Mutating a minibinder against 4-carboxymuconolactone decarboxylase

The target was 4-carboxymuconolactone decarboxylase, possibly a single domain of it.

Target sequence: MASDRTREVMYMAEDRYQQGLEKLKELTLSGDENPTGEMDIGEGFKDIAPDLSKYVVEFAFGEIYSRPGLDNKQKVLTTITALVAQGKPQIEMHIKTGLNVGLTPDEIVGCIMHLIPYTGFPSVLNALTVAKKVFAERGVSVTLPDDN

Starting binder sequence: GVTFDSPEEQREFYRVLVKLTTRILKLARIIYRRLRRSKGASRAAIRQARRDIRKARRYRRLASRALRRGEALPDDENDQILDFIIDYYRRLQQ

Predicted complex (target, then binder):
């Protein structure tokens, strides 16, 4: 017979929302204790869509980001690629997530540059503008060729 | 205290404890590593992450042994592991 605490713990093991919160923390923790709301999970829409953040947390992070096969770096690069191709402003929070999970500025720029033949210059220029801003905010930089 | 109506219920309980302590251990190590490499990280947060790693590893070992041997842990150890899991996830929400 299970106690209330036992039932709570048994539930946690299968709770998709809880798994999503764990994955979200894993993706967004930068090591700075004051990273401010860098991941938009739909909290700004509570007044008109109060359940949106629940769906984002449990499905996007608890299910999709938790799938085996790709590591977090590979998943973030896949997300960045899709958002550059679509020209979406949400790329900023995913560039930050990339740095959090250990992608280097060189890897992020390389990913964006790789897309030029497939998405065209405007989307890449917009993405590089965002990347430059994020790198400045984080105090990181790309490795430039040695000019000798 | 935790009581079991069957050996199957006992095995399921310890499987869940192993699962959750394993998840906690993975996340606590990630948090610890990132905090340690951060320029502005709180020393209290680093110490807490280190304690969480130590406890998660110990409790995973105890739960794993109980599962393998088919022998329930003493009530106080079961309660300690349950309290740790609940406390960890409560703190994670903050």

All structures and outcomes described here came from computation, and none was measured in an experiment.

The first trial made V16E + A41E in the starting design, and the binder was expected to bind less tightly. Binder V16, in helix 1, had rested against target M10 and A13. Glutamate kept only M10 and brought its negative charge close to target E14. Loop residue A41 had just grazed target E33, and E41 found no lasting partner. Repulsion near E14 was a plausible cause, although neither mutation was tested alone.

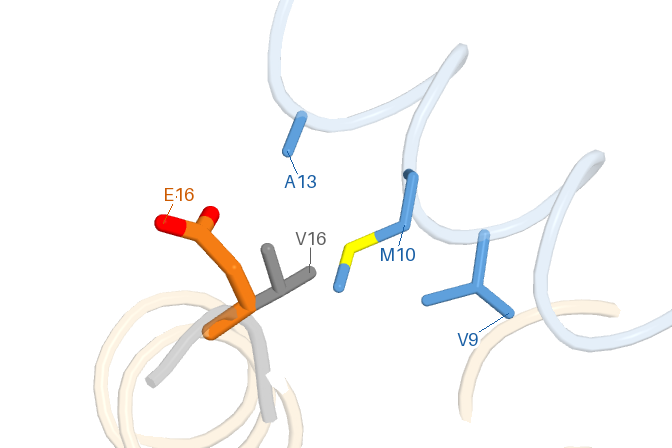
V16E beside target V9, M10 and A13, with the old side chain gray, the new one orange and target residues blue. Each close-up shows one of several predicted models, with close polar atoms joined by dashes; the text goes by what most predictions agree on, which may be fewer bonds.

What T3M + L82N did in the second trial was sharply reduce predicted binding. The complex could not be modelled reliably, so there were no new contacts to read. Binder T3, in a loop, had only brushed target M1, whereas L82 in helix 3 had packed against target V9. Putting a polar amide at that hydrophobic contact seemed the likelier problem.

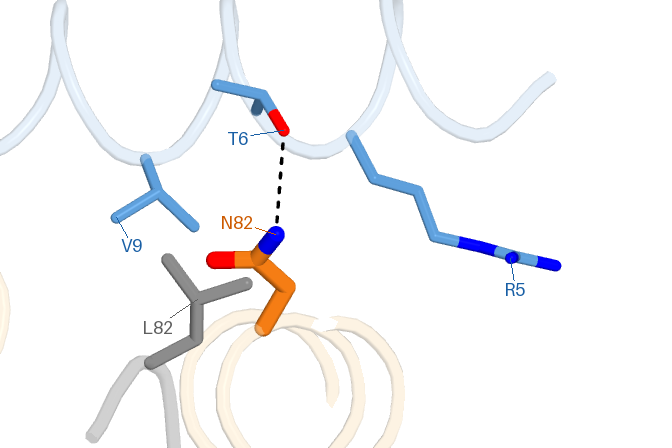
L82N with target R5, T6 and V9.

Q93K, placed in the best design so far, seemed inconsequential for predicted binding and was not kept. Near the end of helix 3, glutamine had hydrogen-bonded to target Q18 and leaned on target L21. Lysine lost the bond, but its long carbon chain still met L21, suggesting that the bond was dispensable.

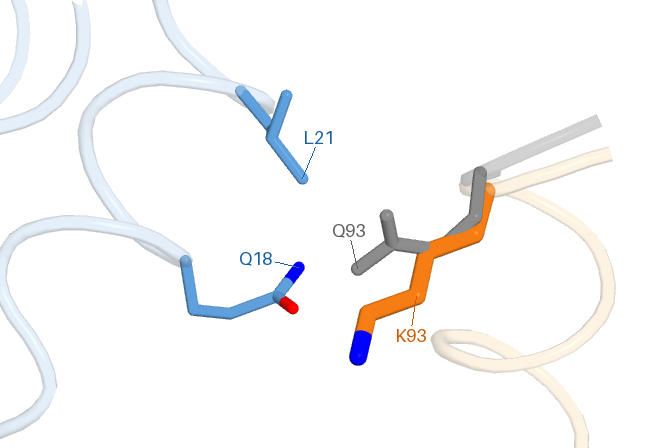
Q93K with target Q18 and L21.

With I31S, the binder was expected to hold the target less tightly. Isoleucine in helix 1 had packed against target L29, while the small, polar serine made no consistent contact. Binder R34 and S38 also lost hydrogen bonds to the target backbone, so removing this packing may have loosened the surrounding patch.

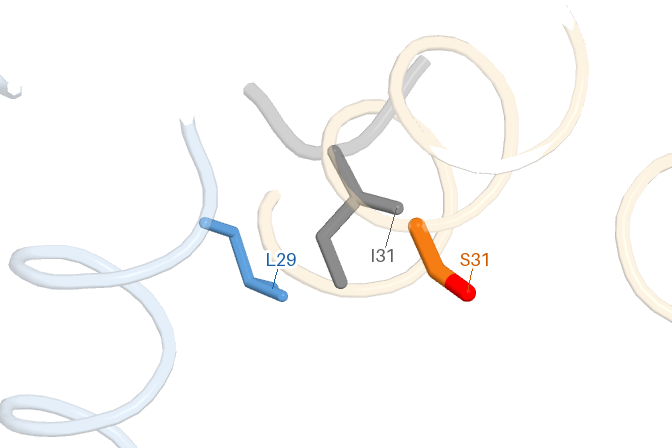
I31S with target L29.

What T3S + F13H did was leave predicted binding about where it was, and neither was retained. Serine skimmed target M1 as threonine had. In helix 1, binder F13 had lain against target T6, and histidine lay against target M10 instead. One flat ring may have been an adequate substitute for another.

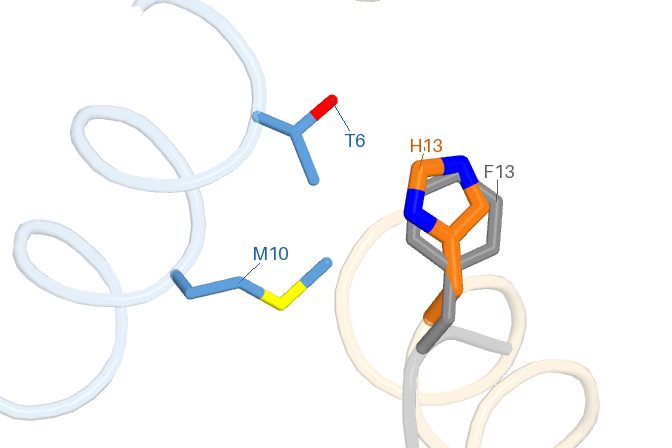
F13H with target T6 and M10.

It seemed that R34Q was unfavorable to modelled binding. From helix 1, the arginine had packed on target L29 and hydrogen-bonded to the backbone of target E26, L29 and N100. The shorter glutamine kept only the packing, and the salt bridge from binder K19 to target E14 disappeared too. Glutamine apparently offered nothing to make up for the lost bonds.

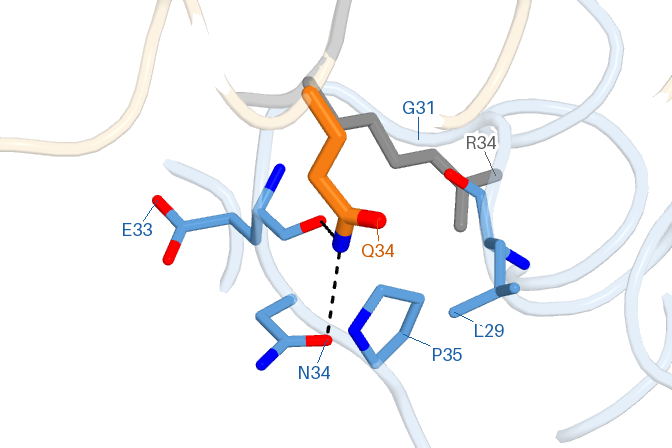
R34Q with target L29, G31, E33, N34 and P35, the old binder overlaid on the new pose.

With E9S + L82N + Q94D, the binder was expected to bind far less tightly. No trustworthy arrangement of the complex emerged. Binder E9 in helix 1 had hardly reached target M1, and the terminal Q94 had no regular partner. L82N had now appeared in two large losses, which strengthened the suspicion that the leucine's packing on target V9 mattered, without proving it.

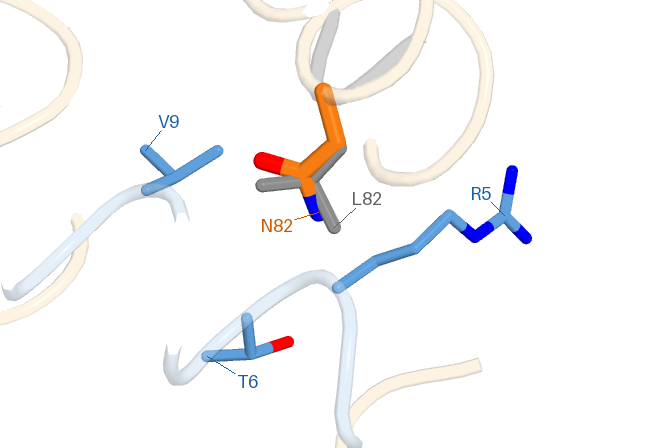
L82N with target R5, T6 and V9, the variant superposed on the earlier design's pose.

What T3F did, basically, was leave computed binding unchanged, so it was dropped. Position 3 gained a hydrogen bond to target M1, while binder S38 lost its contacts with target G31. The new bond joined two backbones and did not use the ring. This position's tolerance also pointed away from T3M as the cause of the second trial's loss.

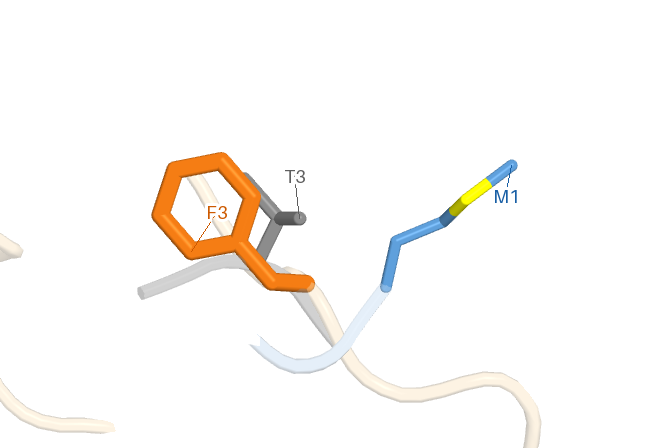
T3F with target M1.

L35S seemed to make no real difference to predicted binding and was set aside. This helix 1 leucine had only grazed target E33, and serine had no stable contact. Unlike at position 31, there was evidently little packing to lose.

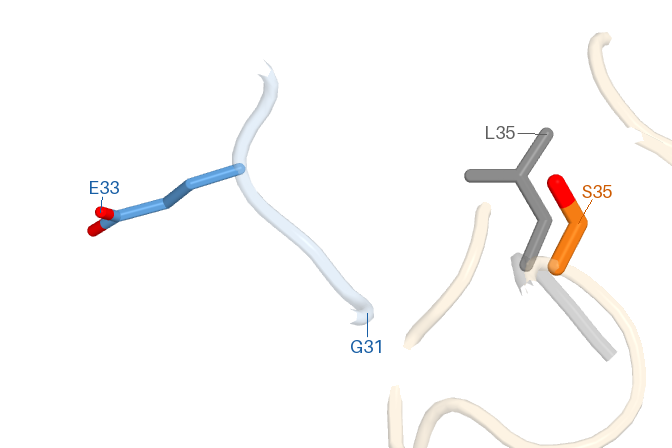
L35S with target G31 and E33.

With F4L + I31L + Y89I, binding was expected to be much weaker. The model could not place the binder with confidence. Binder F4 sat in a loop without a regular target contact, and I31L reshaped the side chain touching target L29. Y89 in helix 3 had the most to lose, packing against target M12, Q18 and E22 and hydrogen-bonding to E22. Isoleucine lacks that broad ring, but the three effects could not be separated.

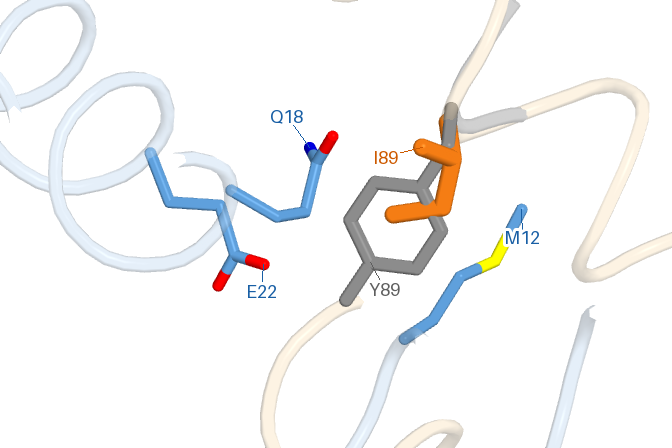
Y89I with target M12, Q18 and E22, the variant superposed on the earlier design's pose.

What R34Y did was boost predicted binding, making this variant the best design so far. Tyrosine gave up arginine's backbone hydrogen bonds and packed against target L29 and P35. Binder I30 picked up L29 as I31 let go, and binder R37 bonded to the backbone of target D32. Glutamine had lost the same bonds and fared worse, so the aromatic ring and the rearrangement around it probably supplied the gain.

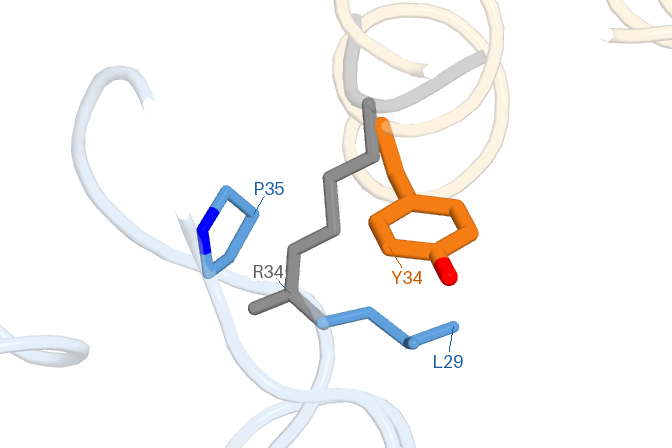
R34Y with target L29 and P35, the old binder overlaid on the new pose.

It seemed that G1S + I86R, added to the R34Y design, was favorable to predicted binding, and both were carried forward. Binder position 1 had no persistent target contact before or after. In helix 3, I86 had packed against target R5, E8, V9 and M12, and arginine exchanged all that for a salt bridge to E8. Meanwhile binder E9 gained packing on target A2 and hydrogen bonds to target S3. The charge pair and those new contacts were plausible explanations, though I86R was not tested alone.

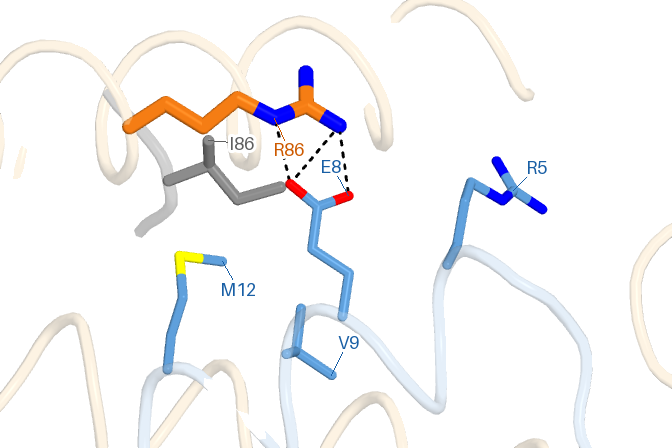
I86R with target R5, E8, V9 and M12.

With E9V + V16Y, the binder was expected to bind much more weakly. Its placement became unreliable. By this stage, binder E9 packed against target A2 and T6 and hydrogen-bonded to S3 and T6, and a valine side chain cannot form such bonds. Tyrosine may also have been too bulky where binder V16 met target V9 and M10. Either mutation could have been responsible.

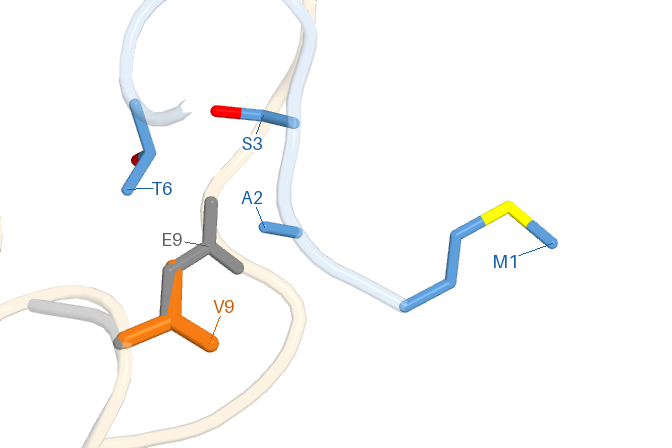
E9V with target M1, A2, S3 and T6, the variant superposed on the earlier design's pose.

What F13M did was reduce predicted binding. The binder's phenylalanine now covered target R5, T6 and V9, whereas methionine reached only R5, leaving binder L17 to pick up V9. Together with histidine's neutral showing in an earlier design, this suggested that a ring suited the site better than a flexible chain.

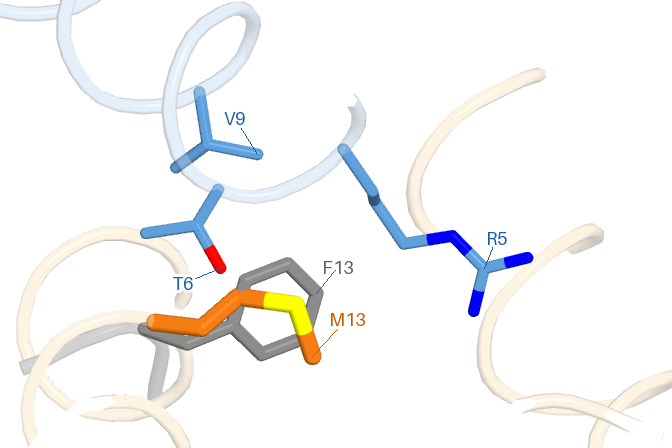
F13M with target R5, T6 and V9.

E9Q + I31V, placed in the best design so far, seemed strongly unfavorable to modelled binding. Binder position 31 only brushed target L29 with either side chain. Glutamine at position 9 still packed on target T6, but lost A2 and the hydrogen bonds to S3 and T6. The larger change was thus at position 9, where a charged carboxylate may have accepted hydrogen bonds better than a neutral amide of similar size.

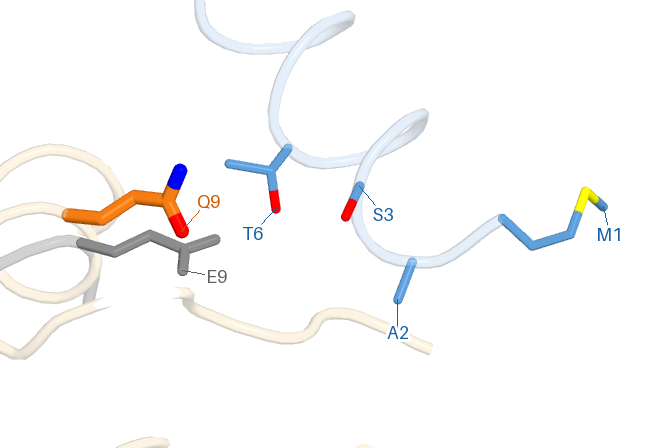
E9Q with target M1, A2, S3 and T6.

With Y34Q + R37A + R86I, the binder was expected to bind far less tightly. No dependable complex was obtained. The mutations removed the ring lying on target L29 and P35, the helix 1 arginine that bonded to the backbone of target G31 and touched D32, and the salt bridge to target E8. Both ends of the interface were stripped at once, so no single loss could be blamed.

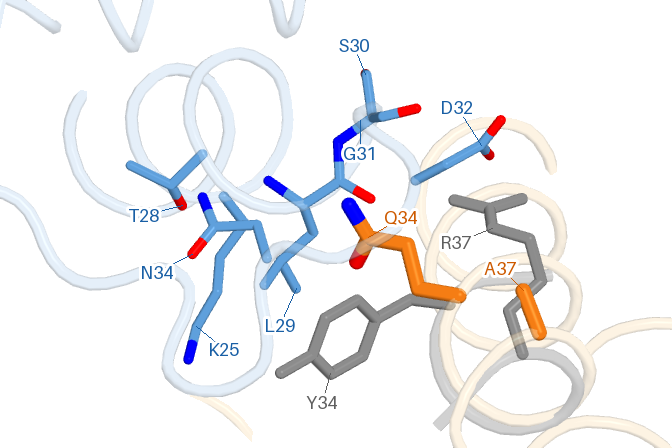
Y34Q + R37A with target K25, T28, L29, S30, G31, D32 and N34, the variant superposed on the earlier design's pose.

What L27T + Y89F + Q93K did was improve predicted binding, and all three entered the best design so far. In helix 1, threonine kept leucine's contact with target K25 but left E22, against which binder R23 now packed. F89 stayed on target M12 and Q18 while giving up E22. K93 traded glutamine's bond to Q18 for a salt bridge to target D15, and packed against target Y17 and L21. Q93K alone had been neutral in the starting design and had formed no such bridge, so any benefit probably depended on the other changes around it.

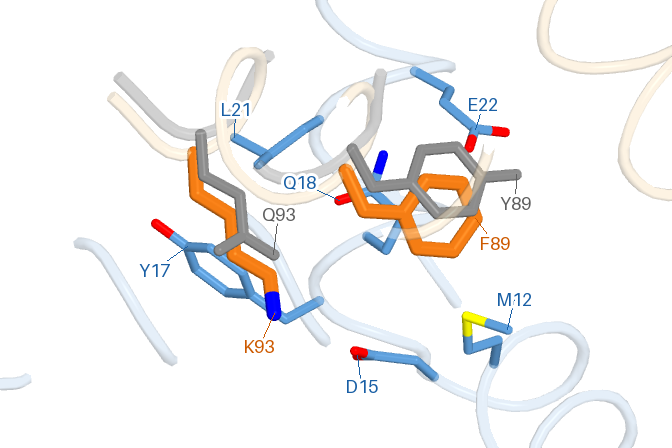
Y89F + Q93K with target M12, D15, Y17, Q18, L21 and E22.

It seemed that D79T + R86N + F89Y was highly unfavorable to predicted binding. In helix 3, T79 lost aspartate's salt bridge to target R5, although binder D83 formed one instead. N86 touched target M12 but had no bridge to E8, and binder E9 lost some of its hydrogen bonds. Y89 regained its bond to target E22, which evidently could not offset the rest. The disrupted charge pairs were a reasonable, unproven explanation.

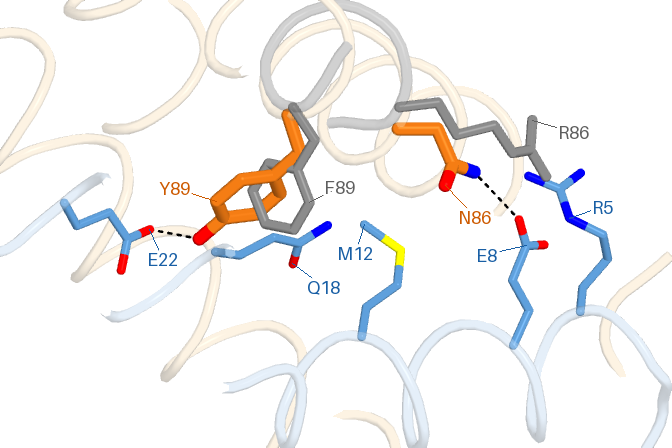
F89Y + R86N with target R5, E8, M12, Q18 and E22.

The best design overall carried G1S + L27T + R34Y + I86R + Y89F + Q93K. It was predicted to bind far better than the starting design, and its interface was modelled with confidence.

Final binder sequence: SVTFDSPEEQREFYRVLVKLTTRILKTARIIYRYLRRSKGASRAAIRQARRDIRKARRYRRLASRALRRGEALPDDENDQILDFIRDYFRRLKQ

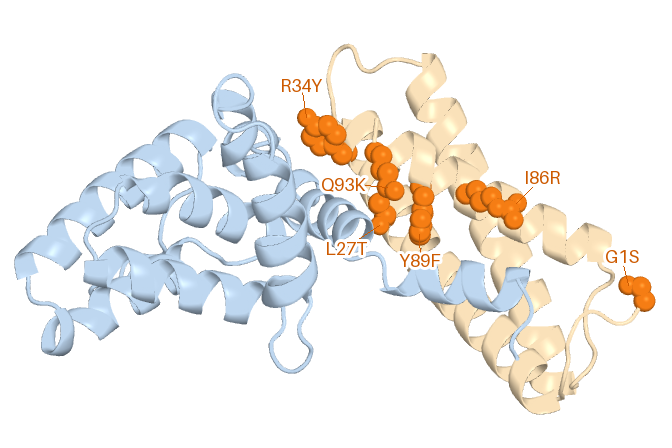
The whole final complex, with the target pale blue, the binder pale orange and side chains that differ from the start as orange spheres.

Against this target, the predictions favored a nonpolar core bordered by matched charges. In binder helix 1, they favored glutamate at 9 to hydrogen-bond with target S3 and T6, a ring at 13 over target R5, T6 and V9, and tyrosine at 34, supported by I30, on target L29. Binder V16 and L20 covered target V9, M12 and A13, while R23, K26 and R37 paired with target E22, E26 and D32.

In binder helix 3, the favored design set D75 and D79 against target R5, R86 against E8 and K93 against D15, with leucine at 82 and an aromatic ring at 89 on target M12 and Q18. Much of this evidence came from combined mutations and so remained tentative. Binder positions 3 and 35 appeared tolerant. The predictions argued against methionine at 13, glutamine at 34 and serine at 31 while that position packed on target L29. Less directly, they argued against replacing E9 or R86, putting an acid or a bulky ring at 16, or making position 82 polar.